Q: The target is a DUF7691 domain-containing protein from Nocardia.

Target sequence: MNGFVRVCLTDIDRVFGSIGSRDEELLERIVVRHRDDFVADAAERAAGEVGEFDAVRMLLLEDPGTYRWADAHNSAFETIMGMFDGRWLVDVEHGRLEQIGEGFASLGVDAIYANDLTCGTPWANEDCRQAWWQWRAATPEQRAEVEPEVLVAIDEWMRWLHEAASTSHLGLLGALWWG

Starting binder: SKYERWFKFFFHAPISDLDKEKLIEWAKMLGVDVDEDDSVDEIKEKLAKFIKKKFDEFIKRQEAYEKEKK

Folding the sequences together gives this model.
Amino acid sequence: MNGFVRVCLTDIDRVFGSIGSRDEELLERIVVRHRDDFVADAAERAAGEVGEFDAVRMLLLEDPGTYRWADAHNSAFETIMGMFDGRWLVDVEHGRLEQIGEGFASLGVDAIYANDLTCGTPWANEDCRQAWWQWRAATPEQRAEVEPEVLVAIDEWMRWLHEAASTSHLGLLGALWWG
Amino acid sequence: SKYERWFKFFFHAPISDLDKEKLIEWAKMLGVDVDEDDSVDEIKEKLAKFIKKKFDEFIKRQEAYEKEKK
């Protein structure tokens, strides 16, 4: 049980748009907001080790695929997402996410799949809207086929999808975490 | 495009440093058929192909939504 998915509600387009964008204005805003954190992190790093500031700079200013991934890049990605009002919803293990996904399918929800999030594919705004309507249309017979504990979990996930669907630019994004 | 940059980011990032055991676990999570005797590079190629396919399908679905809205 080593891997989980960190699921966030965020502006998918802005997050995707920032990676490799060379947006120096965004970088400056991040530095202003996080200067003390970056200084503290740098003080703890060994010489030559990639720090969190370095990692943020790489994610924004360098082409993806040209640098080696370090632990600091995980923190840097979360920092970037936070600049777009990203909100962490849940850390979910694979087996649990699969269980919830099977529940979605039993309820007739096919606009989204559990393994989208483990593949880095978002549930974009329209996906969330379609899934929410599909869930709303589920029959008592379909609900009866899902374990009650899973139904309760699905209700919580559907509140998150409804929140995303209520705003024209929000969606859900998963980040895989092994650690 | 921003989607292509994201795909490169996502695949390059954690996949590039995962050991074989974790790559096999991820493949199993996704339903990607891998052999434990496959090399690390072979497993990564299978994962990349599957994830790219998922991403292409996502893009096509968003385009279809836009056509319906007009």
């Amino acid at each position: 049980m080593n891997g989980f998915v960190r699921v966030c509600l965020t502006d998918i387009d802005r997050v995707f748009g920032s990676i490799g964008s060379r947006d120096e204005e965004l970088l400056e805003r991040i530095v202003v907001r996080h200067r003390d954190d970056f200084v503290a992190d740098a003080a703890e790093r060994a010489a030559g080790e990639v720090g969190e500031f370095d990692a943020v700079r790489m994610l924004l200013l360098e082409d993806p695929g040209t640098y080696r991934w370090a632990d600091a890049h995980n923190s840097a990605f979360e920092t970037i997402m936070g600049m777009f009002d990203g909100r962490w919803l849940v850390d979910v293990e694979h087996g649990r996410l699969e269980q919830i996904g099977e529940g979605f399918a039993s309820l007739g929800v096919d606009a989204i799949y559990a393994n989208d999030l483990t593949c880095g594919t978002p549930w974009a705004n329209e996906d969330c809207r379609q899934a929410w309507w599909q869930w709303r249309a589920a029959t008592p017979e379909q609900r009866a086929e899902v374990e009650p504990e899973v139904l309760v979990a699905i209700d919580e996930w559907m509140r998150w999808l409804h929140e995303a669907a209520s705003t024209s630019h929000l969606g859900l994004l998963g980040a895989l975490w092994w650690g | 495009s921003k989607y292509e940059r994201w795909f490169k980011f996502f695949f390059h990032a954690p996949i590039s440093d995962l050991d074989k055991e974790k790559l096999i676990e991820w493949a199993k999570m996704l339903g990607v058929d891998v052999d434990e005797d496959d090399s690390v590079d072979e497993i990564k190629e299978k994962l990349a192909k599957f994830i790219k396919k998922k991403f292409d399908e996502f893009i096509k679905r968003q385009e279809a939504y836009e056509k319906e809205k007009k």

The structures are models, so every effect on binding is a prediction rather than a measurement.

What do the binder edits L18I, in a loop, and I51P, in helix 3, do?

A: The design is far less likely to bind, by the model. L18 rests on the target's W178 and I51 on its C119, but the edited binder has no reliable placement. Proline may disrupt helix 3, though its effect can't be separated from that of L18I.

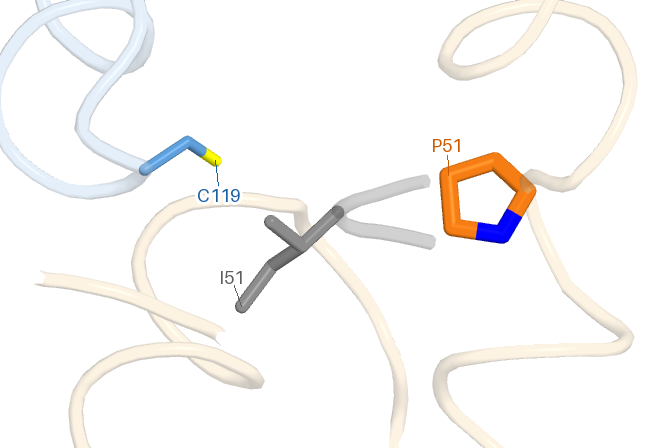
I51P beside the target's C119, with the old side chain gray, the new one orange and target residues blue. Dashes in these pictures mark polar contacts in a single prediction; the text goes by what most predictions agree on, which may be fewer bonds.

Q: What about F50L and F58W, both in helix 3?

A: Predicted affinity is about the same, so the starting binder remains the template for further edits. L50 gives up contact with the target's C119. W58 keeps the target's T121, P122 and A124, reaches F16, and hydrogen-bonds to D127 and the P122 backbone. Gains and losses may cancel.

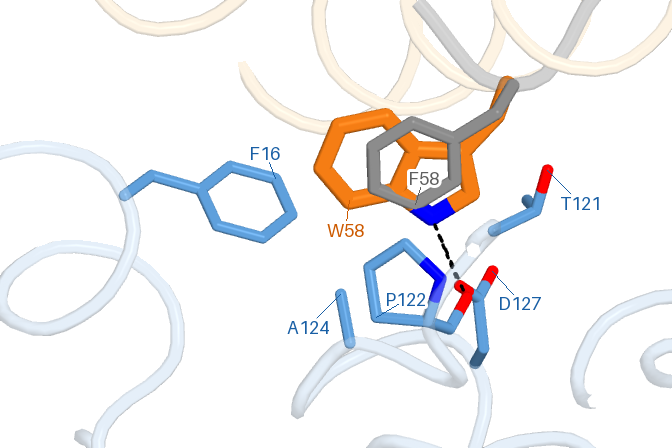
F58W with the target's F16, T121, P122, A124 and D127.

Q: And K2E and F9Y in helix 1, with F58L and Y65F in helix 3?

A: Predicted affinity is far lower, and no dependable pose remains to explain it. In the template, K2 pairs with the target's D13, which glutamate could repel. F9 sits among hydrophobic target residues, and Y65 hydrogen-bonds to the target's D127, which phenylalanine's ring cannot do.

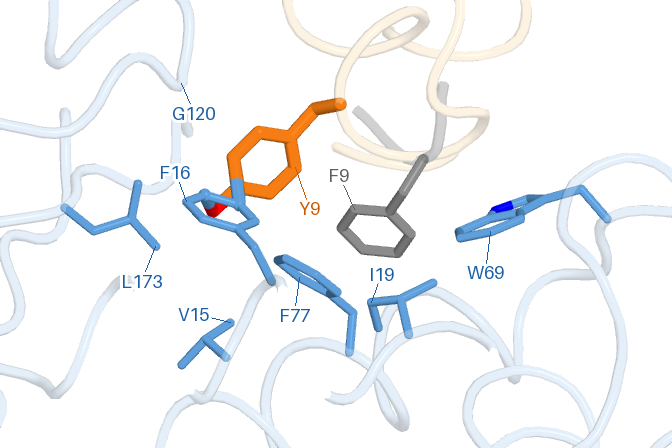
F9Y near the target's F16, I19, W69 and F77.

Q: How do F9I, P14F, E25S and I43L fare, spread over three helices?

A: This design is more likely to bind, by the model, and becomes the template with all four edits. P14 only grazes the target's W69, whereas F14 lies against L176. E25 leans on the target's W178, while S25 hydrogen-bonds to it and to the M1 backbone. I9 keeps only the target's I19 from F9's broad patch, and position 43 stays off the interface. The new contacts may outweigh that loss, but no edit is isolated.

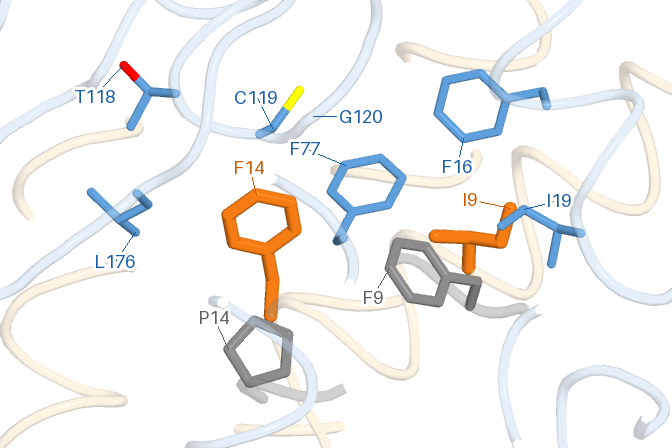
F9I and P14F near the target's I19, F77 and L176.

Q: What happens with I9F, F14Y, L47I and Q62E?

A: Predicted affinity is lower. F9 regains the target's L59, P64, W69 and F77, Y14 still meets L176, and position 47 has no lasting contact. In helix 3, however, E62 replaces a hydrogen bond to the target's D127 with a nearby like charge, a plausible source of the loss.

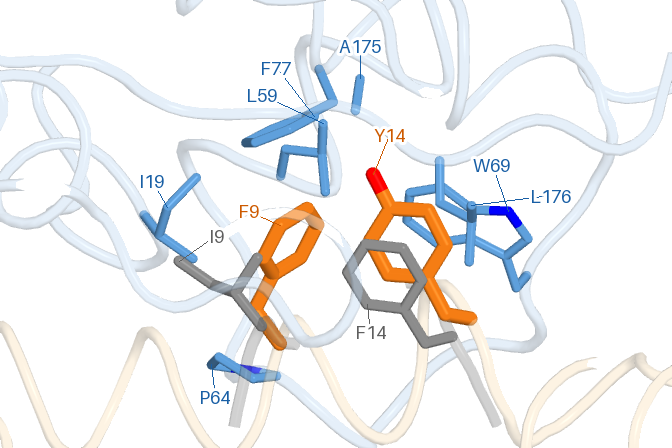
I9F and F14Y with the target's I19, L59, W69, F77 and L176.

Q: What comes of K2L, E21K, F58M and R61Y?

A: By the model, binding is much less likely, and the pose is too uncertain to read. The edits remove two salt bridges, from K2 to the target's D13 and from R61 to its D127. That may matter, but contacts from E21 to the target's M1 and from F58 to its P122 and A124 are also at stake.

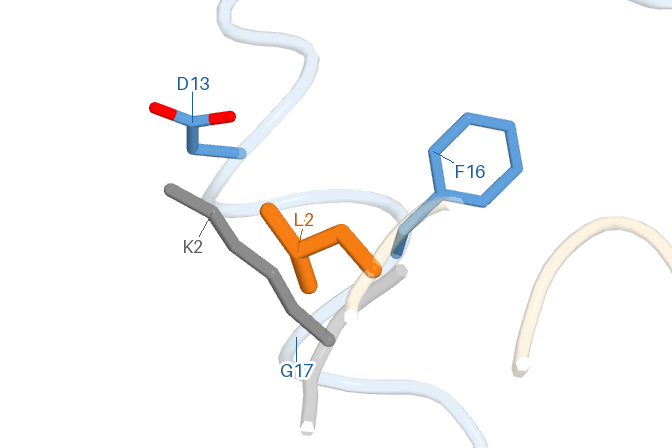
K2L beside the target's D13, F16 and G17.

Q: And L30F in helix 2, with Y65F?

A: Predicted affinity falls a long way. F30 touches the target's T118 and C119, as leucine does. F65 keeps the target's E126 but loses Q130 and D127, hydrogen bond included, suggesting that this polar patch wants a polar partner. The binder's S25 and W26 also lose hydrogen bonds, so the bulkier F30 could be unsettling helix 2.

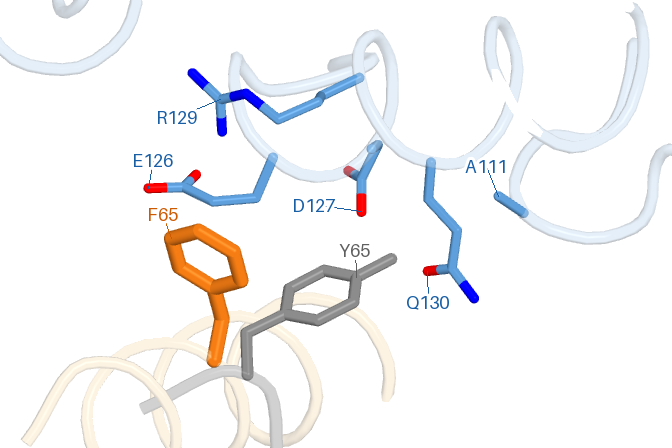
Y65F with the target's E126, D127 and Q130.

Q: What does L30M do alongside F58L?

A: The design is less likely to bind, by the model. M30 keeps the target's C119 and trades T118 for a backbone hydrogen bond to N115. L58 shifts from the target's P122 and A124 to T121 and P122. The binder's S25 and M29 both lose contacts with the target's W178, which may be the greater cost.

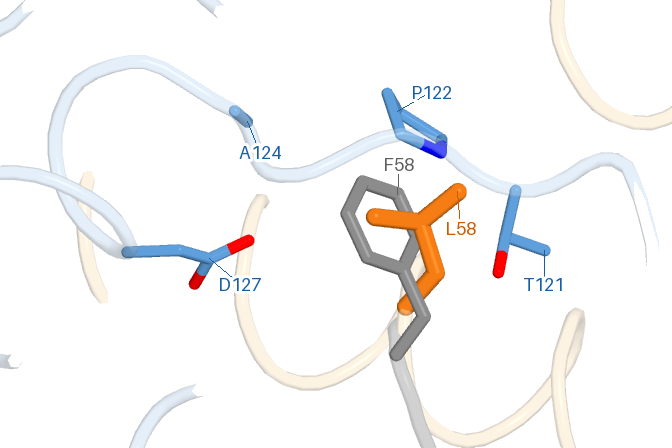
F58L with the target's T121, P122 and A124.

Q: How about W6Y and H12K in helix 1?

A: Predicted affinity hardly moves, and neither edit is kept. Y6 still covers the target's F16 and meets F77, but lacks tryptophan's P122 contact and G120 backbone hydrogen bond. K12 loses histidine's contact with the target's G65. Another aromatic ring seems adequate at position 6.

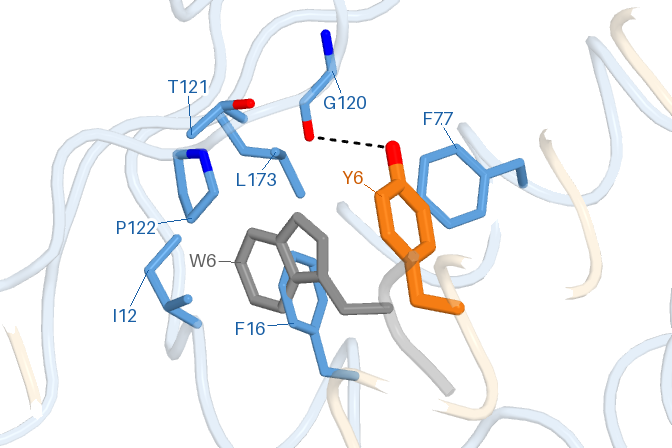
W6Y near the target's F16, F77, G120 and P122.

Q: What follows from K8R, A13E, L18M and K54G?

A: Binding becomes far less likely, by the model. R8 only brushes the target's P64, E13 adds a hydrogen bond to the W69 backbone, and M18 stays on W178. The clearest loss is in helix 3, where K54 hydrogen-bonds to the target's N115, forms a salt bridge with D116 and lies against C119. Glycine does none of this and may also loosen the helix.

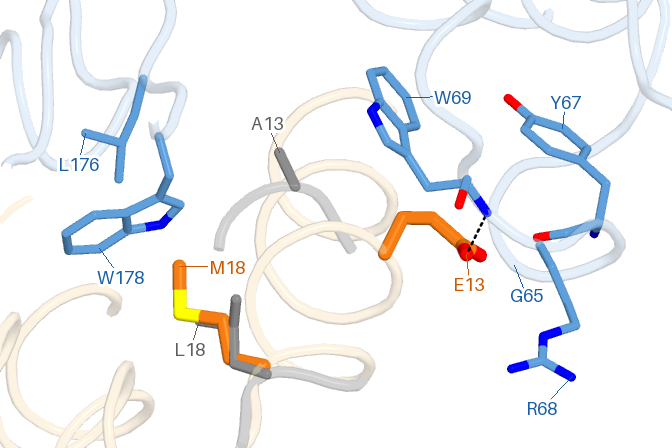
A13E and L18M near the target's W69 and W178.

Q: And L18Q with K22A, in the loop and helix 2?

A: Predicted affinity drops. Q18 still touches the target's W178, but A22 loses lysine's contacts with M1 and W178, and the binder's S25 loses its hydrogen bond there. A long side chain at position 22 probably helps cover that tryptophan.

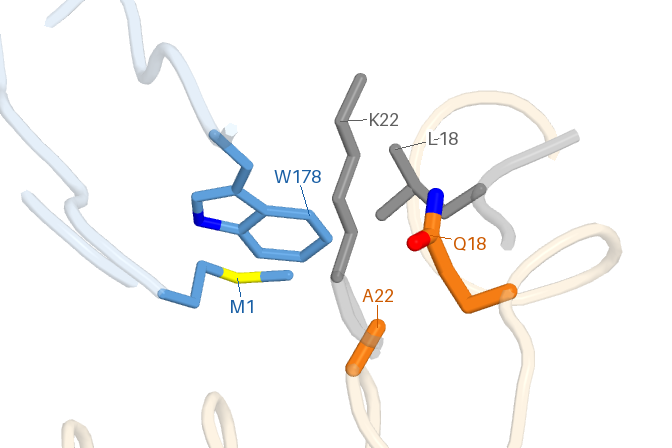
K22A and L18Q with the target's M1 and W178.

Q: What is the effect of I9K, K22E, F50V and I51A?

A: The model makes this design less likely to bind. K9 leaves the target's I19 for P64, while E22 retains M1 and W178 despite the reversed charge. Positions 50 and 51 have little target contact to lose, so smaller residues may instead weaken the binder's own core. The contacts don't settle the cause.

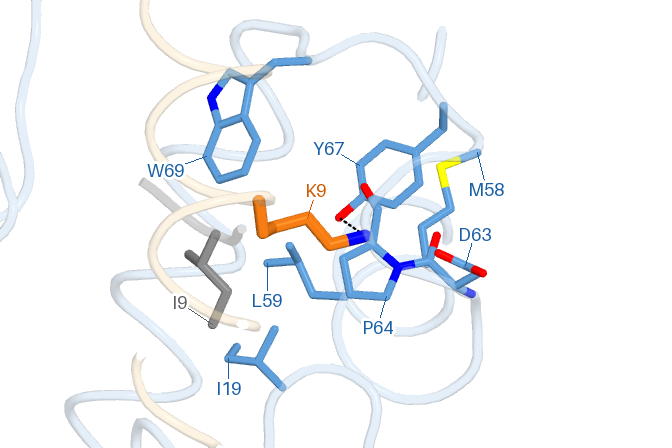
I9K near the target's I19, L59 and P64.

Q: What about M29K in helix 2, with Y65L?

A: Predicted affinity is much lower. M29 spans the target's G3, H94, L176 and W178, but K29 keeps only H94, perhaps because a charge suits that largely nonpolar surface poorly. L65 keeps the target's E126 and loses D127 and Q130. Either edit could be responsible.

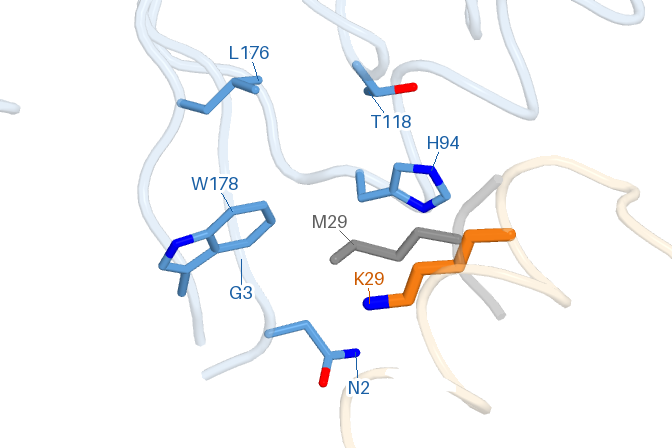
M29K with the target's G3, H94, L176 and W178.

Q: How do F10L and A13V in helix 1 compare with the template?

A: They leave the design about as likely to bind, by the model, and aren't carried forward. L10 keeps the target's G120 but loses F77, and V13 rests on W69 as alanine does. Both positions appear to tolerate these nonpolar swaps.

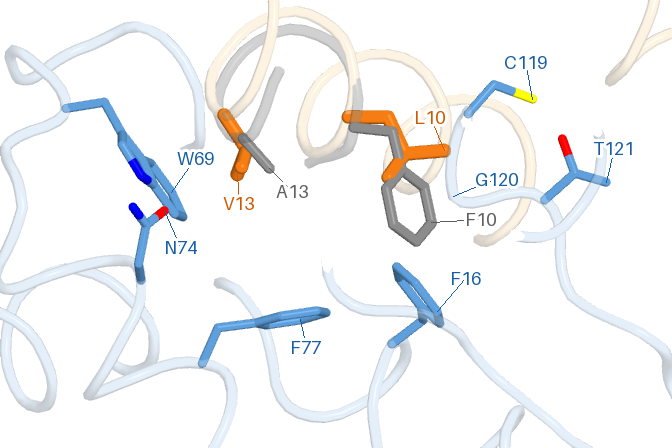
F10L and A13V near the target's W69, F77 and G120.

Q: And R5L, I9R, E21D and K22R, across helices 1 and 2?

A: Predicted affinity is essentially unchanged, so the template stays. L5 gives up a hydrogen bond to the target's I19 backbone, R9 leaves I19 too, and both settle on P64. D21 scarcely reaches the target's M1. R22 keeps the target's M1 and W178 and adds a salt bridge to D71, which may offset the losses.

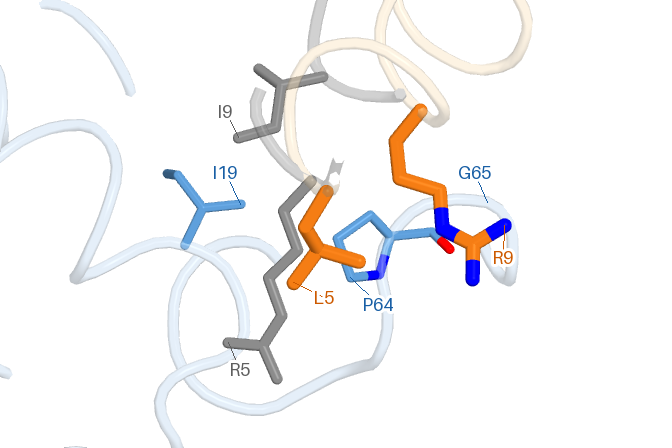
I9R and R5L with the target's I19, P64 and G65.

Q: What do A13P in helix 1 and Y65R in helix 3 do?

A: Predicted affinity is higher, and both edits enter the template. P13 lies on the target's W69, like alanine. R65 still touches the target's E126, replaces tyrosine's hydrogen bond to D127 with a salt bridge, and hydrogen-bonds to Q130. A positive charge plausibly suits this acidic patch. The binder's F10 also gains the target's L59 and H73, so proline may contribute by adjusting helix 1.

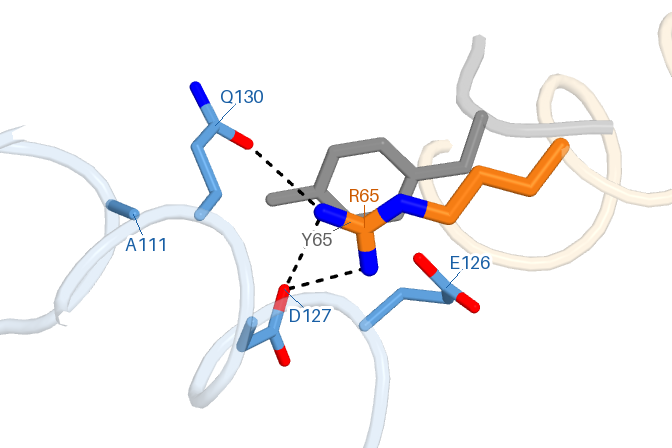
Y65R with the target's E126, D127 and Q130.

Q: What happens with K54E and F58S in helix 3?

A: The design is much less likely to bind, by the model, and its pose shifts. E54 keeps only the target's C119, losing the N115 hydrogen bond and D116 salt bridge. S58 hydrogen-bonds to the target's D116 and touches T121, but leaves P122 and A124. Charge reversal and the missing ring probably both matter.

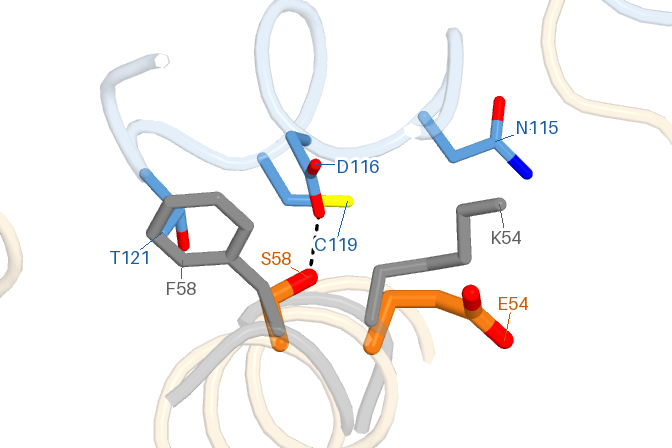
K54E and F58S with the target's N115, D116, C119 and T121.

Q: And K8L, I9V and F10M in helix 1, with I51V?

A: Predicted affinity declines steeply. L8 swaps a salt bridge with the target's E62 for contact with P64. M10 leaves the target's L59, H73 and F77 for G120, and V51 only skims C119. V9 keeps the target's I19 and L59 and adds P64 and W69, which apparently cannot compensate.

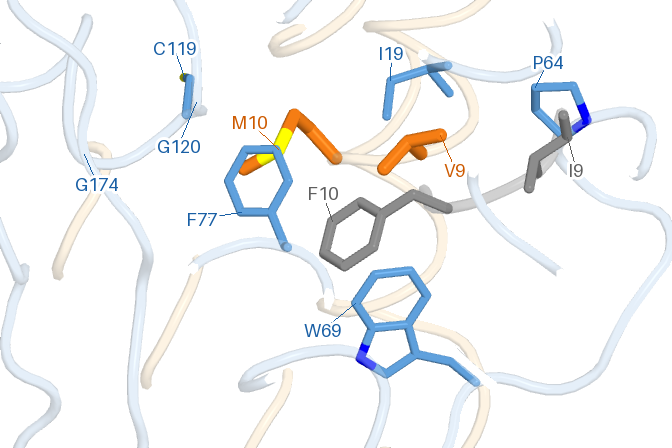
I9V and F10M near the target's I19, W69, F77 and G120.

Q: Which design is best overall?

A: The template carrying F9I, A13P, P14F, E25S, I43L and Y65R. Its predicted affinity is far higher than the starting binder's, and its interface is modelled with confidence.

Final binder: SKYERWFKIFFHPFISDLDKEKLISWAKMLGVDVDEDDSVDELKEKLAKFIKKKFDEFIKRQEAREKEKK

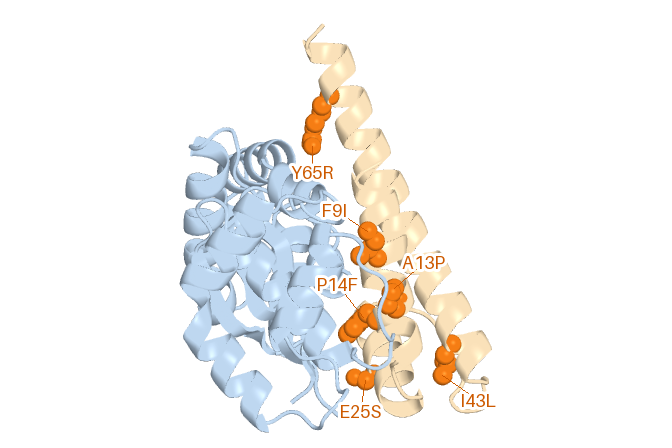
The whole final complex, with the target pale blue, the binder pale orange and side chains that differ from the start as orange spheres.

Q: What does this target want from a binder?

A: The predictions favor nonpolar packing supported by positive charges. In helix 1, an aromatic residue at binder position 6 covers the target's F16 and F77, while I9, F10, P13 and F14 lie along its I19, L59, W69 and A70. Position 9 is fairly permissive.

Around the target's W178, the predictions favor the binder's L18, a long side chain at 22, a hydrogen-bonding serine at 25, and nonpolar W26 and M29. The binder's L30 covers the target's T118 and C119, and an aromatic ring at 58 covers P122 and A124.

Positive side chains at binder positions 2, 8, 54, 61 and 65 pair with the target's D13, E62, D116 and D127. The predictions disfavor designs that remove those pairs, put acids near those aspartates, make position 65 nonpolar, charge position 29, shrink position 58 or place proline at 51. Because the edits come in groups, each of these preferences remains an inference.